Interviewer: A histidine sits on a helical face of the target, a peptidase M41 domain-containing protein from Chryseobacterium, with a phenylalanine of the starting nanobody against it.

The target sequence is: MTFIEKNIDEIRKIFFHELGHFIAYKFSSKDIEGFKIGEIKITKCPPCKNGFGGHITPILPADFDNKSRLSPERLAHSFTNNYFGCIFQILLTDSEQHLELCMQDYGQLDQRKVNDNLMSYQLISKTYDIADHFYGLCDNLRKENFDTLKNLDLEKLLSDTNEEISVNIDYLEKDSHSFIDSFHEIYHKQLKVLTEIISLKR

The starting nanobody is: QVQLQESGGGLVQAGGSLRLSCAASGSIAGMFTLGWYRQAPGKQRELVAVILPRSTVYADSVKGRFTISRDNAKNTVYLQMDSLRPEDTAVYYCNALDLTGGAKDYWGQGTQVTVSS

This is the structural model for those sequences.
Amino acid sequence: MTFIEKNIDEIRKIFFHELGHFIAYKFSSKDIEGFKIGEIKITKCPPCKNGFGGHITPILPADFDNKSRLSPERLAHSFTNNYFGCIFQILLTDSEQHLELCMQDYGQLDQRKVNDNLMSYQLISKTYDIADHFYGLCDNLRKENFDTLKNLDLEKLLSDTNEEISVNIDYLEKDSHSFIDSFHEIYHKQLKVLTEIISLKR
Amino acid sequence: QVQLQESGGGLVQAGGSLRLSCAASGSIAGMFTLGWYRQAPGKQRELVAVILPRSTVYADSVKGRFTISRDNAKNTVYLQMDSLRPEDTAVYYCNALDLTGGAKDYWGQGTQVTVSS
């Protein structure tokens, strides 16, 4: 059995997590100048809890990383990215797990980024409202059909290359772009609601 | 298609109360959000209150004074406004967001609330 075949259940779970980040970054890159998305990679990490780590490598504009200067809309993009990994992991594996539990496990780094922004932008009082937005979004999306993404041909998409498992972005976009683009209105409508929550005055 | 129609606006003295109603022509039970926004003359539209699937969010300026609620059997959303202030004067709009089968954003035409001192 190949390394991928032996570990397919965990690799698939991590891939769907990173696909969630990819989807959010793809929409952010259309709205934010200088924002670019890179590759999805799954790193073999025997010392890691599950033996693997996933990551995606965006290029962020300089003013996107300046924590003191992000607009409410840009913060909404950032929060959406942080939650979308776990949201799509849950949706695409048909998990009954509550989104909060995923954010405490697979999404630990994402949750840390959420917490850092809540502190830096003086949004601690809105922690509950922002989290509940995404908990509700995840529950709502469980009702939708994601078979196009669930049925992606991982043998076609994944390459095992010594140190890591890489994802062919061109095949991913070819096989999934119409579905991802159809999600665009949902992405923007939820982003608008979240932006309003962030913008509320005291 | 869902149509929203607000009612219950009017003129009221400061410290008074009003109850706004938003009647929907179809089911509101499956909406992702149900909310009230307001727009004062020369200002941008702002969120007043929104019902999310799991919680309810209020603008800080109305928290403790305004209450949003829903009656799914009547397909109606309410905004109870107590302890009204002149700065609450605005046109109030009902909004419903449906994420089922794509995204559909519904708005009412608005109802005027005027709070006199």
């Amino acid at each position: 059995m190949t390394f991928i075949e032996k570990n397919i259940d965990e690799i698939r779970k991590i891939f769907f997590h990173e696909l969630g980040h990819f989807i959010a970054y793809k929409f952010s890159s259309k709205d934010i100048e200088g924002f670019k998305i890179g590759e999805i990679k799954i790193t073999k990490c025997p010392p890691c809890k599950n033996g693997f780590g996933g990551h995606i490598t965006p290029i962020l504009p300089a003013d996107f990383d300046n924590k003191s200067r992000l607009s409410p809309e840009r913060l909404a993009h950032s929060f959406t990215n942080n939650y979308f990994g776990c949201i799509f992991q849950i949706l695409l594996t048909d998990s009954e797990q509550h989104l909060e539990l995923c954010m405490q496990d697979y999404g630990q780094l994402d949750q840390r980024k959420v917490n850092d922004n809540l502190m830096s932008y003086q949004l601690i009082s809105k922690t509950y409202d922002i989290a509940d937005h995404f908990y509700g979004l995840c529950d709502n999306l469980r009702k939708e059909n994601f078979d196009t993404l669930k049925n992606l041909d991982l043998e076609k998409l994944l390459s095992d290359t010594n140190e890591e498992i890489s994802v062919n972005i061109d095949y991913l976009e070819k096989d999934s772009h119409s579905f991802i683009d159809s999600f665009h209105e949902i992405y923007h409508k939820q982003l608008k609601v979240l932006t309003e929550i962030i913008s509320l005055k005291r | 298609q869902v149509q929203l129609q607000e009612s219950g606006g009017g003129l009221v003295q400061a410290g008074g109360s009003l109850r706004l109603s938003c009647a929907a022509s179809g089911s509101i039970a499956g909406m992702f959000t149900l909310g009230w926004y307001r727009q004062a003359p020369g200002k941008q539209r702002e969120l007043v209150a929104v019902i999310l699937p799991r919680s309810t969010v209020y603008a800080d300026s109305v928290k403790g004074r305004f209450t949003i609620s829903r009656d799914n059997a009547k397909n109606t959303v309410y905004l109870q406004m107590d302890s009204l202030r002149p700065e609450d004067t605005a046109v109030y709009y009902c909004n419903a967001l449906d994420l089922t089968g794509g995204a559909k954003d519904y708005w009412g035409q608005g109802t005027q609330v005027t709070v006199s001192s």

How should we read the candidates?

Designer: Every structure and binding effect here is computed, and none is measured in a laboratory. Each candidate mutates the incumbent, the best nanobody so far, and is compared with it. Numbering is sequential along each chain, not an antibody scheme.

Interviewer: What does T33F do in CDR1?

Designer: It ranks far worse. Threonine only grazes the target's V193, while phenylalanine packs against it. That added contact doesn't explain the drop, though the ring may be too bulky here.

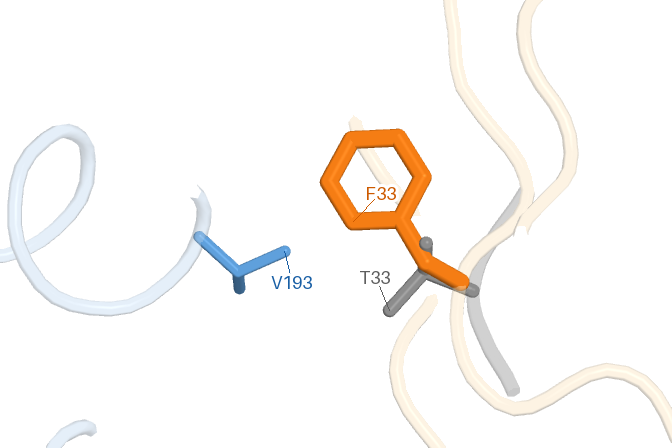
T33F is shown beside target V193, with the old side chain gray, the new one orange and the target's residues blue. Only one of the repeated predictions is pictured each time, with dashes for its possible hydrogen bonds; the text goes by what most predictions agree on, which may be fewer bonds.

Interviewer: And M31F+T100S, in CDR1 and CDR3?

Designer: Predicted binding is stronger, so this becomes the incumbent. F31 brushes the target's N140, where methionine has no stable contact, and position 100 stays in faint contact with target E144. Such small differences don't reveal which mutation helps.

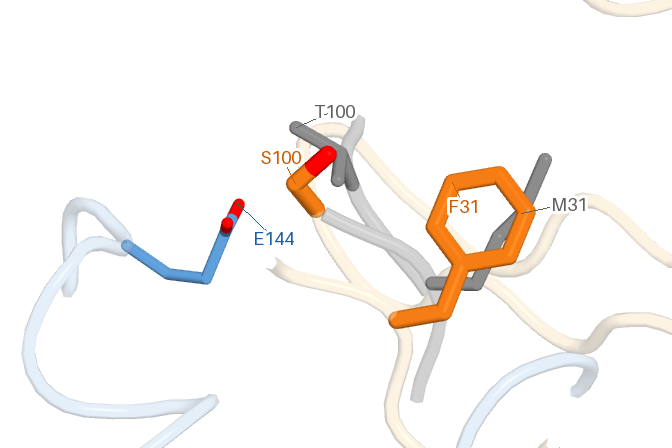
M31F+T100S is shown with target E144.

Interviewer: What about L52M+L99I, in CDR2 and CDR3?

Designer: It ranks worse. Methionine keeps leucine's contact with target I197 and adds D129 and H133, while isoleucine settles against target N140 and I186. However, the binder's R54 and S55 lose hydrogen bonds to target D132 and D129, respectively, which may outweigh the extra packing.

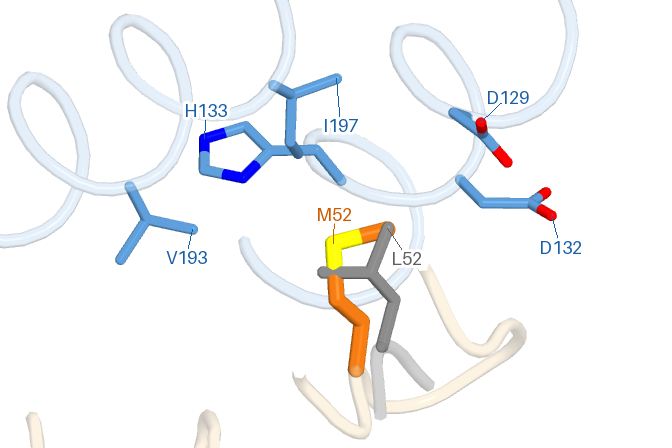
L52M is shown among target D129, D132, H133, V193 and I197.

Interviewer: How does L97F+D105E fare in CDR3?

Designer: Predicted binding is far weaker. In the incumbent, both positions lie against the target's K189, and D105 forms a salt bridge with it. The candidate can't be placed reliably on the target, so there are no new contacts to interpret.

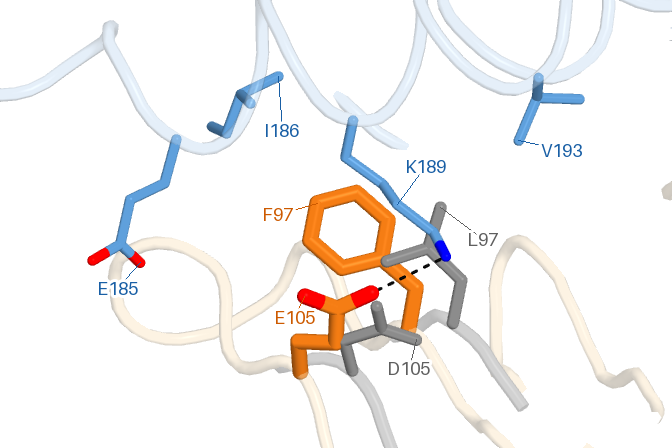
L97F+D105E is shown with target E185, I186, K189 and V193.

Interviewer: And P53A, in CDR2?

Designer: It ranks better and is carried forward. Proline rests on the target's G136, whereas alanine makes a backbone hydrogen bond to target D132. Proline lacks an amide hydrogen and restricts the backbone, so replacing it plausibly frees the loop to bond with that aspartate.

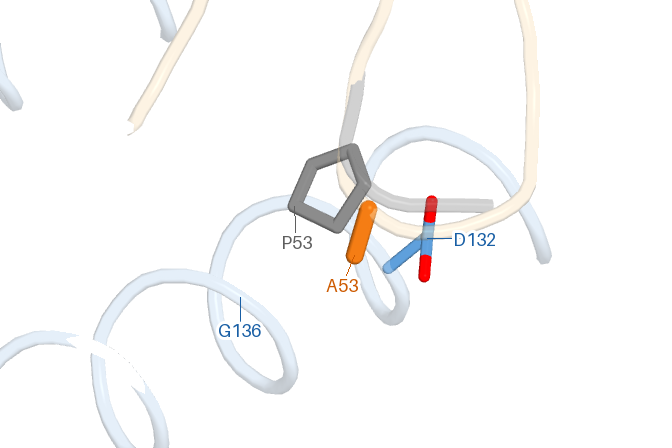
P53A is shown beside target D132 and G136.

Interviewer: What happens with A59N+L97R, in CDR2 and CDR3?

Designer: The pair is predicted to bind more weakly. Asparagine makes fuller contact with target L200 than alanine does, and position 97 shifts from target K189 to V193. A positive charge may be unwelcome near that lysine, but either mutation could be responsible.

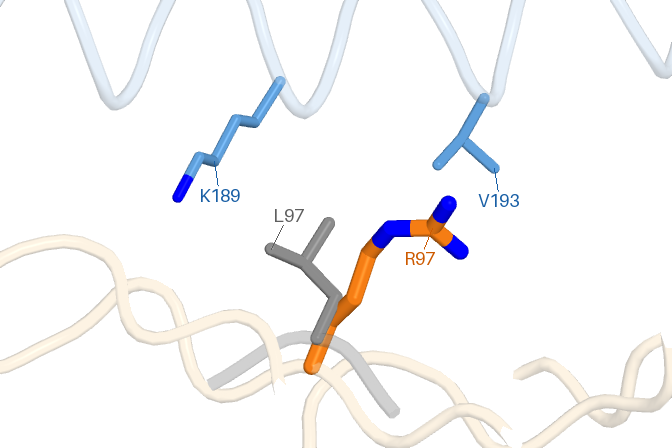
L97R is shown beside target K189 and V193.

Interviewer: And L52N+S55A, both in CDR2?

Designer: It ranks far worse. Asparagine trades leucine's packing against target D129 and I197 for a hydrogen bond to the D132 backbone. Alanine loses serine's hydrogen bonds to both aspartates, and the binder's A53 and R54 lose their backbone bonds to target D132. New contacts elsewhere apparently can't replace that network.

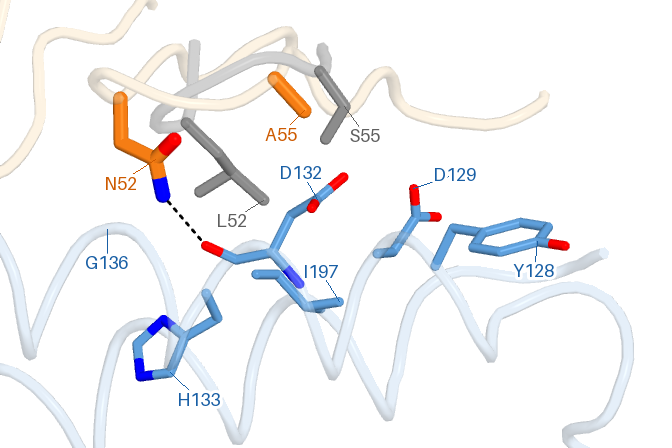
L52N+S55A is shown among target Y128, D129, D132, H133, G136 and I197.

Interviewer: How about S55T+G101Q, in CDR2 and CDR3?

Designer: This candidate is predicted to bind more tightly and takes over as incumbent. Threonine retains a hydroxyl and the hydrogen bonds to target D129 and D132, with its packing moving from target Y128 to D132. Position 101 keeps its backbone bond to target E144, while framework D60 loses contact with target R202. None of this clearly explains the gain.

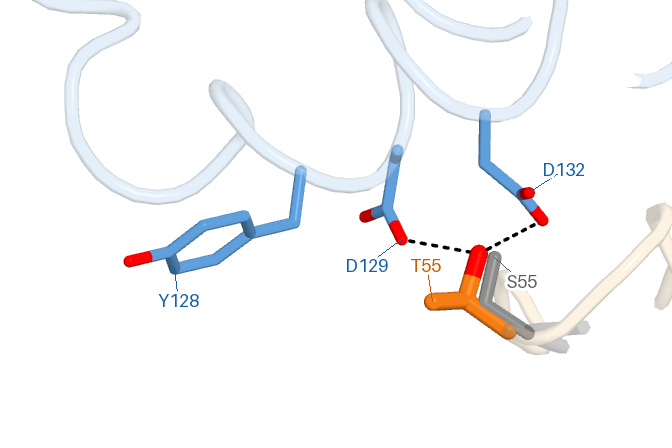
S55T is shown with target Y128, D129 and D132.

Interviewer: What does T55R do at the same CDR2 position?

Designer: Predicted binding is about the same, so threonine stays. Arginine exchanges the hydroxyl's hydrogen bonds for a salt bridge with target D129 and keeps the backbone bond to D132. This acidic patch seems to accept either kind of partner.

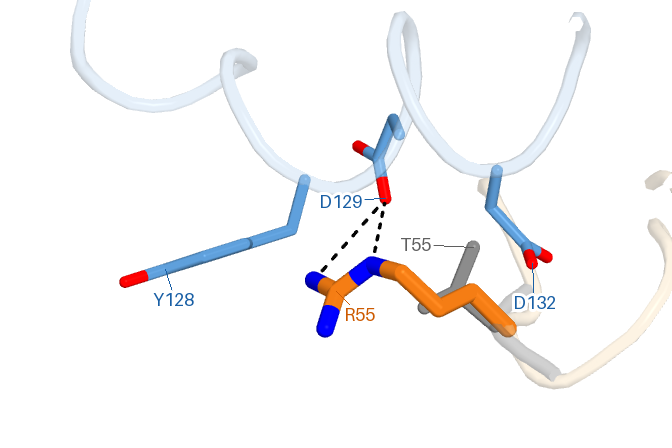
T55R is shown with target Y128, D129 and D132.

Interviewer: And D105E alone, in CDR3?

Designer: It ranks level with the incumbent, which keeps aspartate. Both acids lie against the target's K189 and form a salt bridge with it. That points to L97F as the likelier cause of the L97F+D105E result, although the background has since changed.

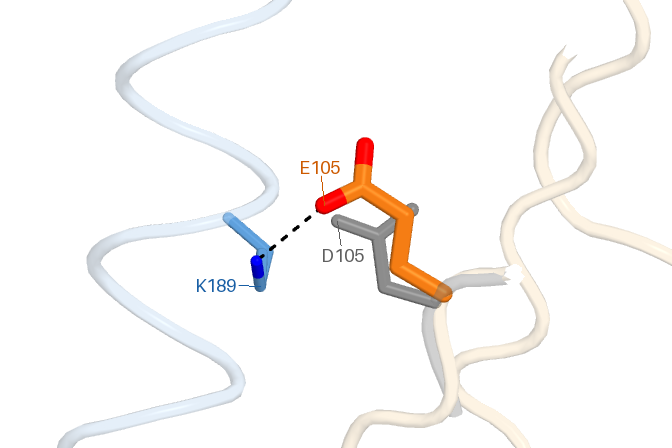
D105E is shown beside target K189.

Interviewer: What comes of L97K+G102S, also in CDR3?

Designer: It is predicted to bind far more weakly. Lysine, like arginine, leaves target K189 for V193. Serine loses glycine's backbone bond to target E144, and the binder's G30 and L99 lose theirs to target N140. Charge repulsion, reduced loop flexibility or both could contribute.

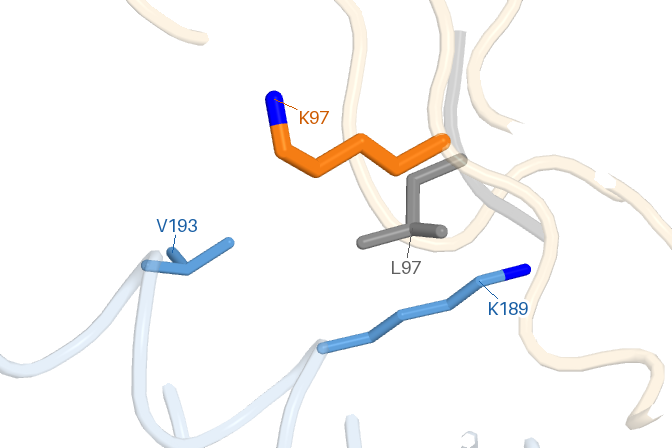
L97K is shown beside target K189 and V193.

Interviewer: And A53F+L99Y, in CDR2 and CDR3?

Designer: That pair ranks far worse. Phenylalanine keeps the backbone bond to target D132 and adds packing against Y135, G136 and D139. Tyrosine, like leucine, contacts target I186, and also reaches L137 and the Q190 backbone. But the binder's Y37, L97 and S100 lose their packing against target E196, K189 and N140, respectively. Perhaps one or both rings push neighboring residues off the surface.

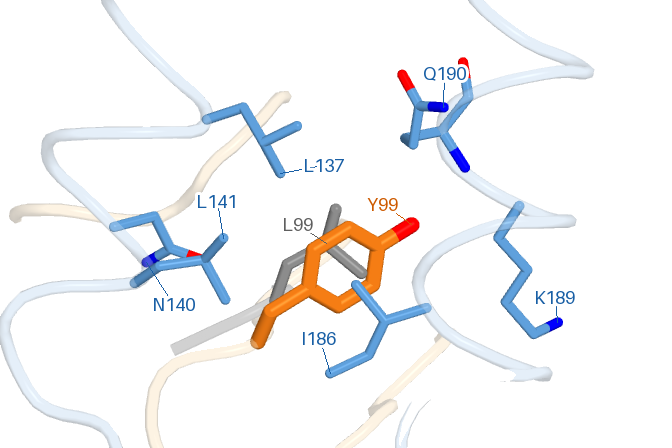
L99Y is shown among target L137, N140, L141, I186, K189 and Q190.

Interviewer: How does D105M do in CDR3?

Designer: Predicted binding is weaker. Methionine still touches the target's K189 but can't form a salt bridge, and the binder's G30 and L99 lose their backbone bonds to target N140. Since glutamate is tolerated, negative charge seems to be what matters here.

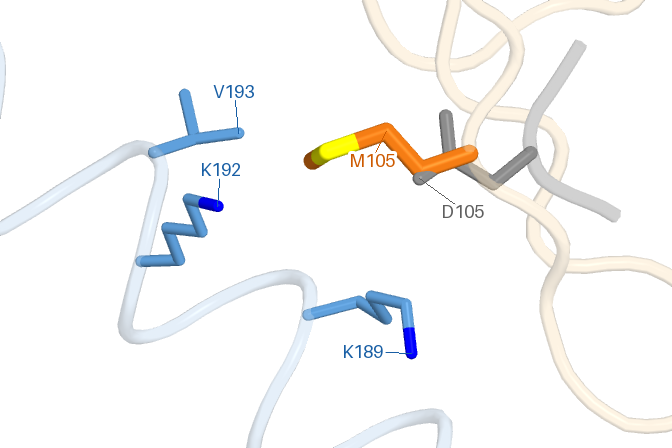
D105M is shown with target K189, K192 and V193.

Interviewer: And F31Y, in CDR1?

Designer: The ranking is essentially unchanged, and phenylalanine stays. Either ring only skims the target's N140, so the added hydroxyl appears to contribute little.

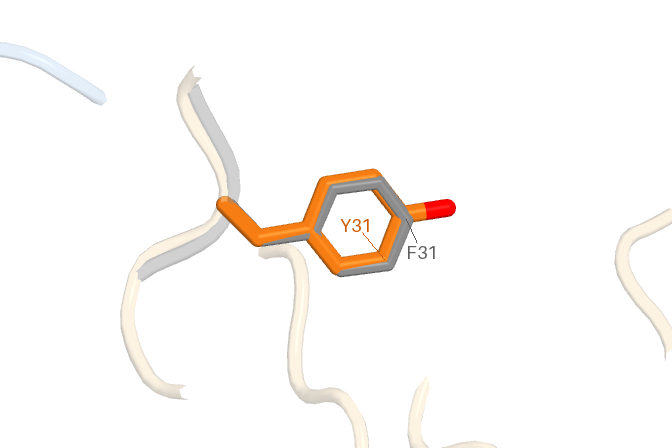
F31Y is shown with no target residue close enough to be drawn.

Interviewer: What about A53R+Q101G, in CDR2 and CDR3?

Designer: It ranks about the same, so the incumbent stands. Arginine keeps the backbone bond to target D132, lies along Y135 and G136, and forms a salt bridge with D139, while the binder's R54 loses its packing against D132. Glycine bonds to target E144 through the backbone, as glutamine does. The mutations could each be neutral, or they could cancel out.

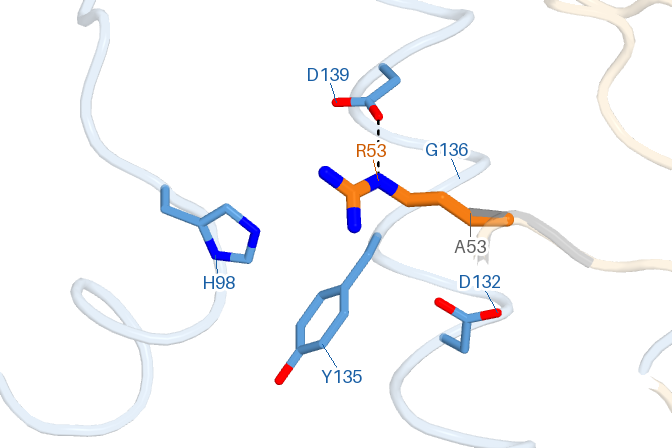
A53R is shown among target H98, D132, Y135, G136 and D139.

Interviewer: Which design is best overall?

Designer: The one carrying M31F+P53A+S55T+T100S+G101Q. It ranks far better than the start, and its interface is predicted with confidence.

Its sequence is: QVQLQESGGGLVQAGGSLRLSCAASGSIAGFFTLGWYRQAPGKQRELVAVILARTTVYADSVKGRFTISRDNAKNTVYLQMDSLRPEDTAVYYCNALDLSQGAKDYWGQGTQVTVSS

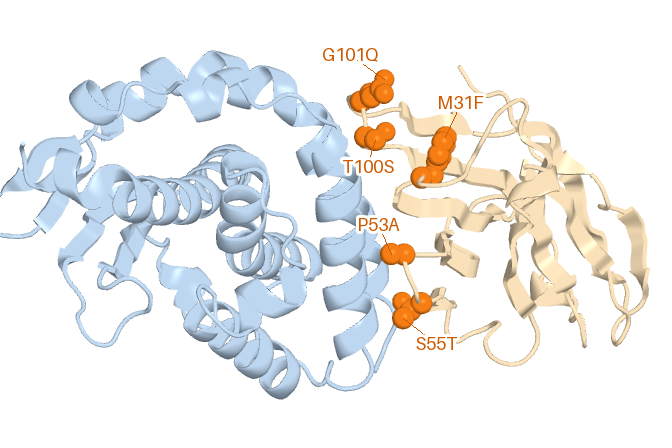
The final complex is shown with the target pale blue, the binder pale orange and the side chains that differ from the start as orange spheres.

Interviewer: So what does this target want from a binder?

Designer: The predictions favor a CDR2 that hydrogen-bonds to the target's D129 and D132. That means alanine over proline at binder position 53, a donor such as threonine or arginine at 55, and R54 in a salt bridge with target D132. In CDR3, they favor an acid at 105 and leucine at 97, both against target K189. The backbone of binder residues 99 to 102 bonds to target N140 and E144.

Nonpolar side chains supply packing: the binder's F32 against target H133, G136 and L137, its L52 and V57 against target I197, and its L99 and A103 against target I186. The roles of binder F32, R54, V57 and A103 rest on modelled contacts alone.

In the binder, the predictions argue against phenylalanine at 33 and against losing the charge at 105. Less certainly, because those mutations come in pairs, they disfavor a ring or positive charge at 97, alanine at 55, and replacing L52, L99 or G102. Extra packing tends not to improve predicted binding when existing hydrogen bonds are lost along the way.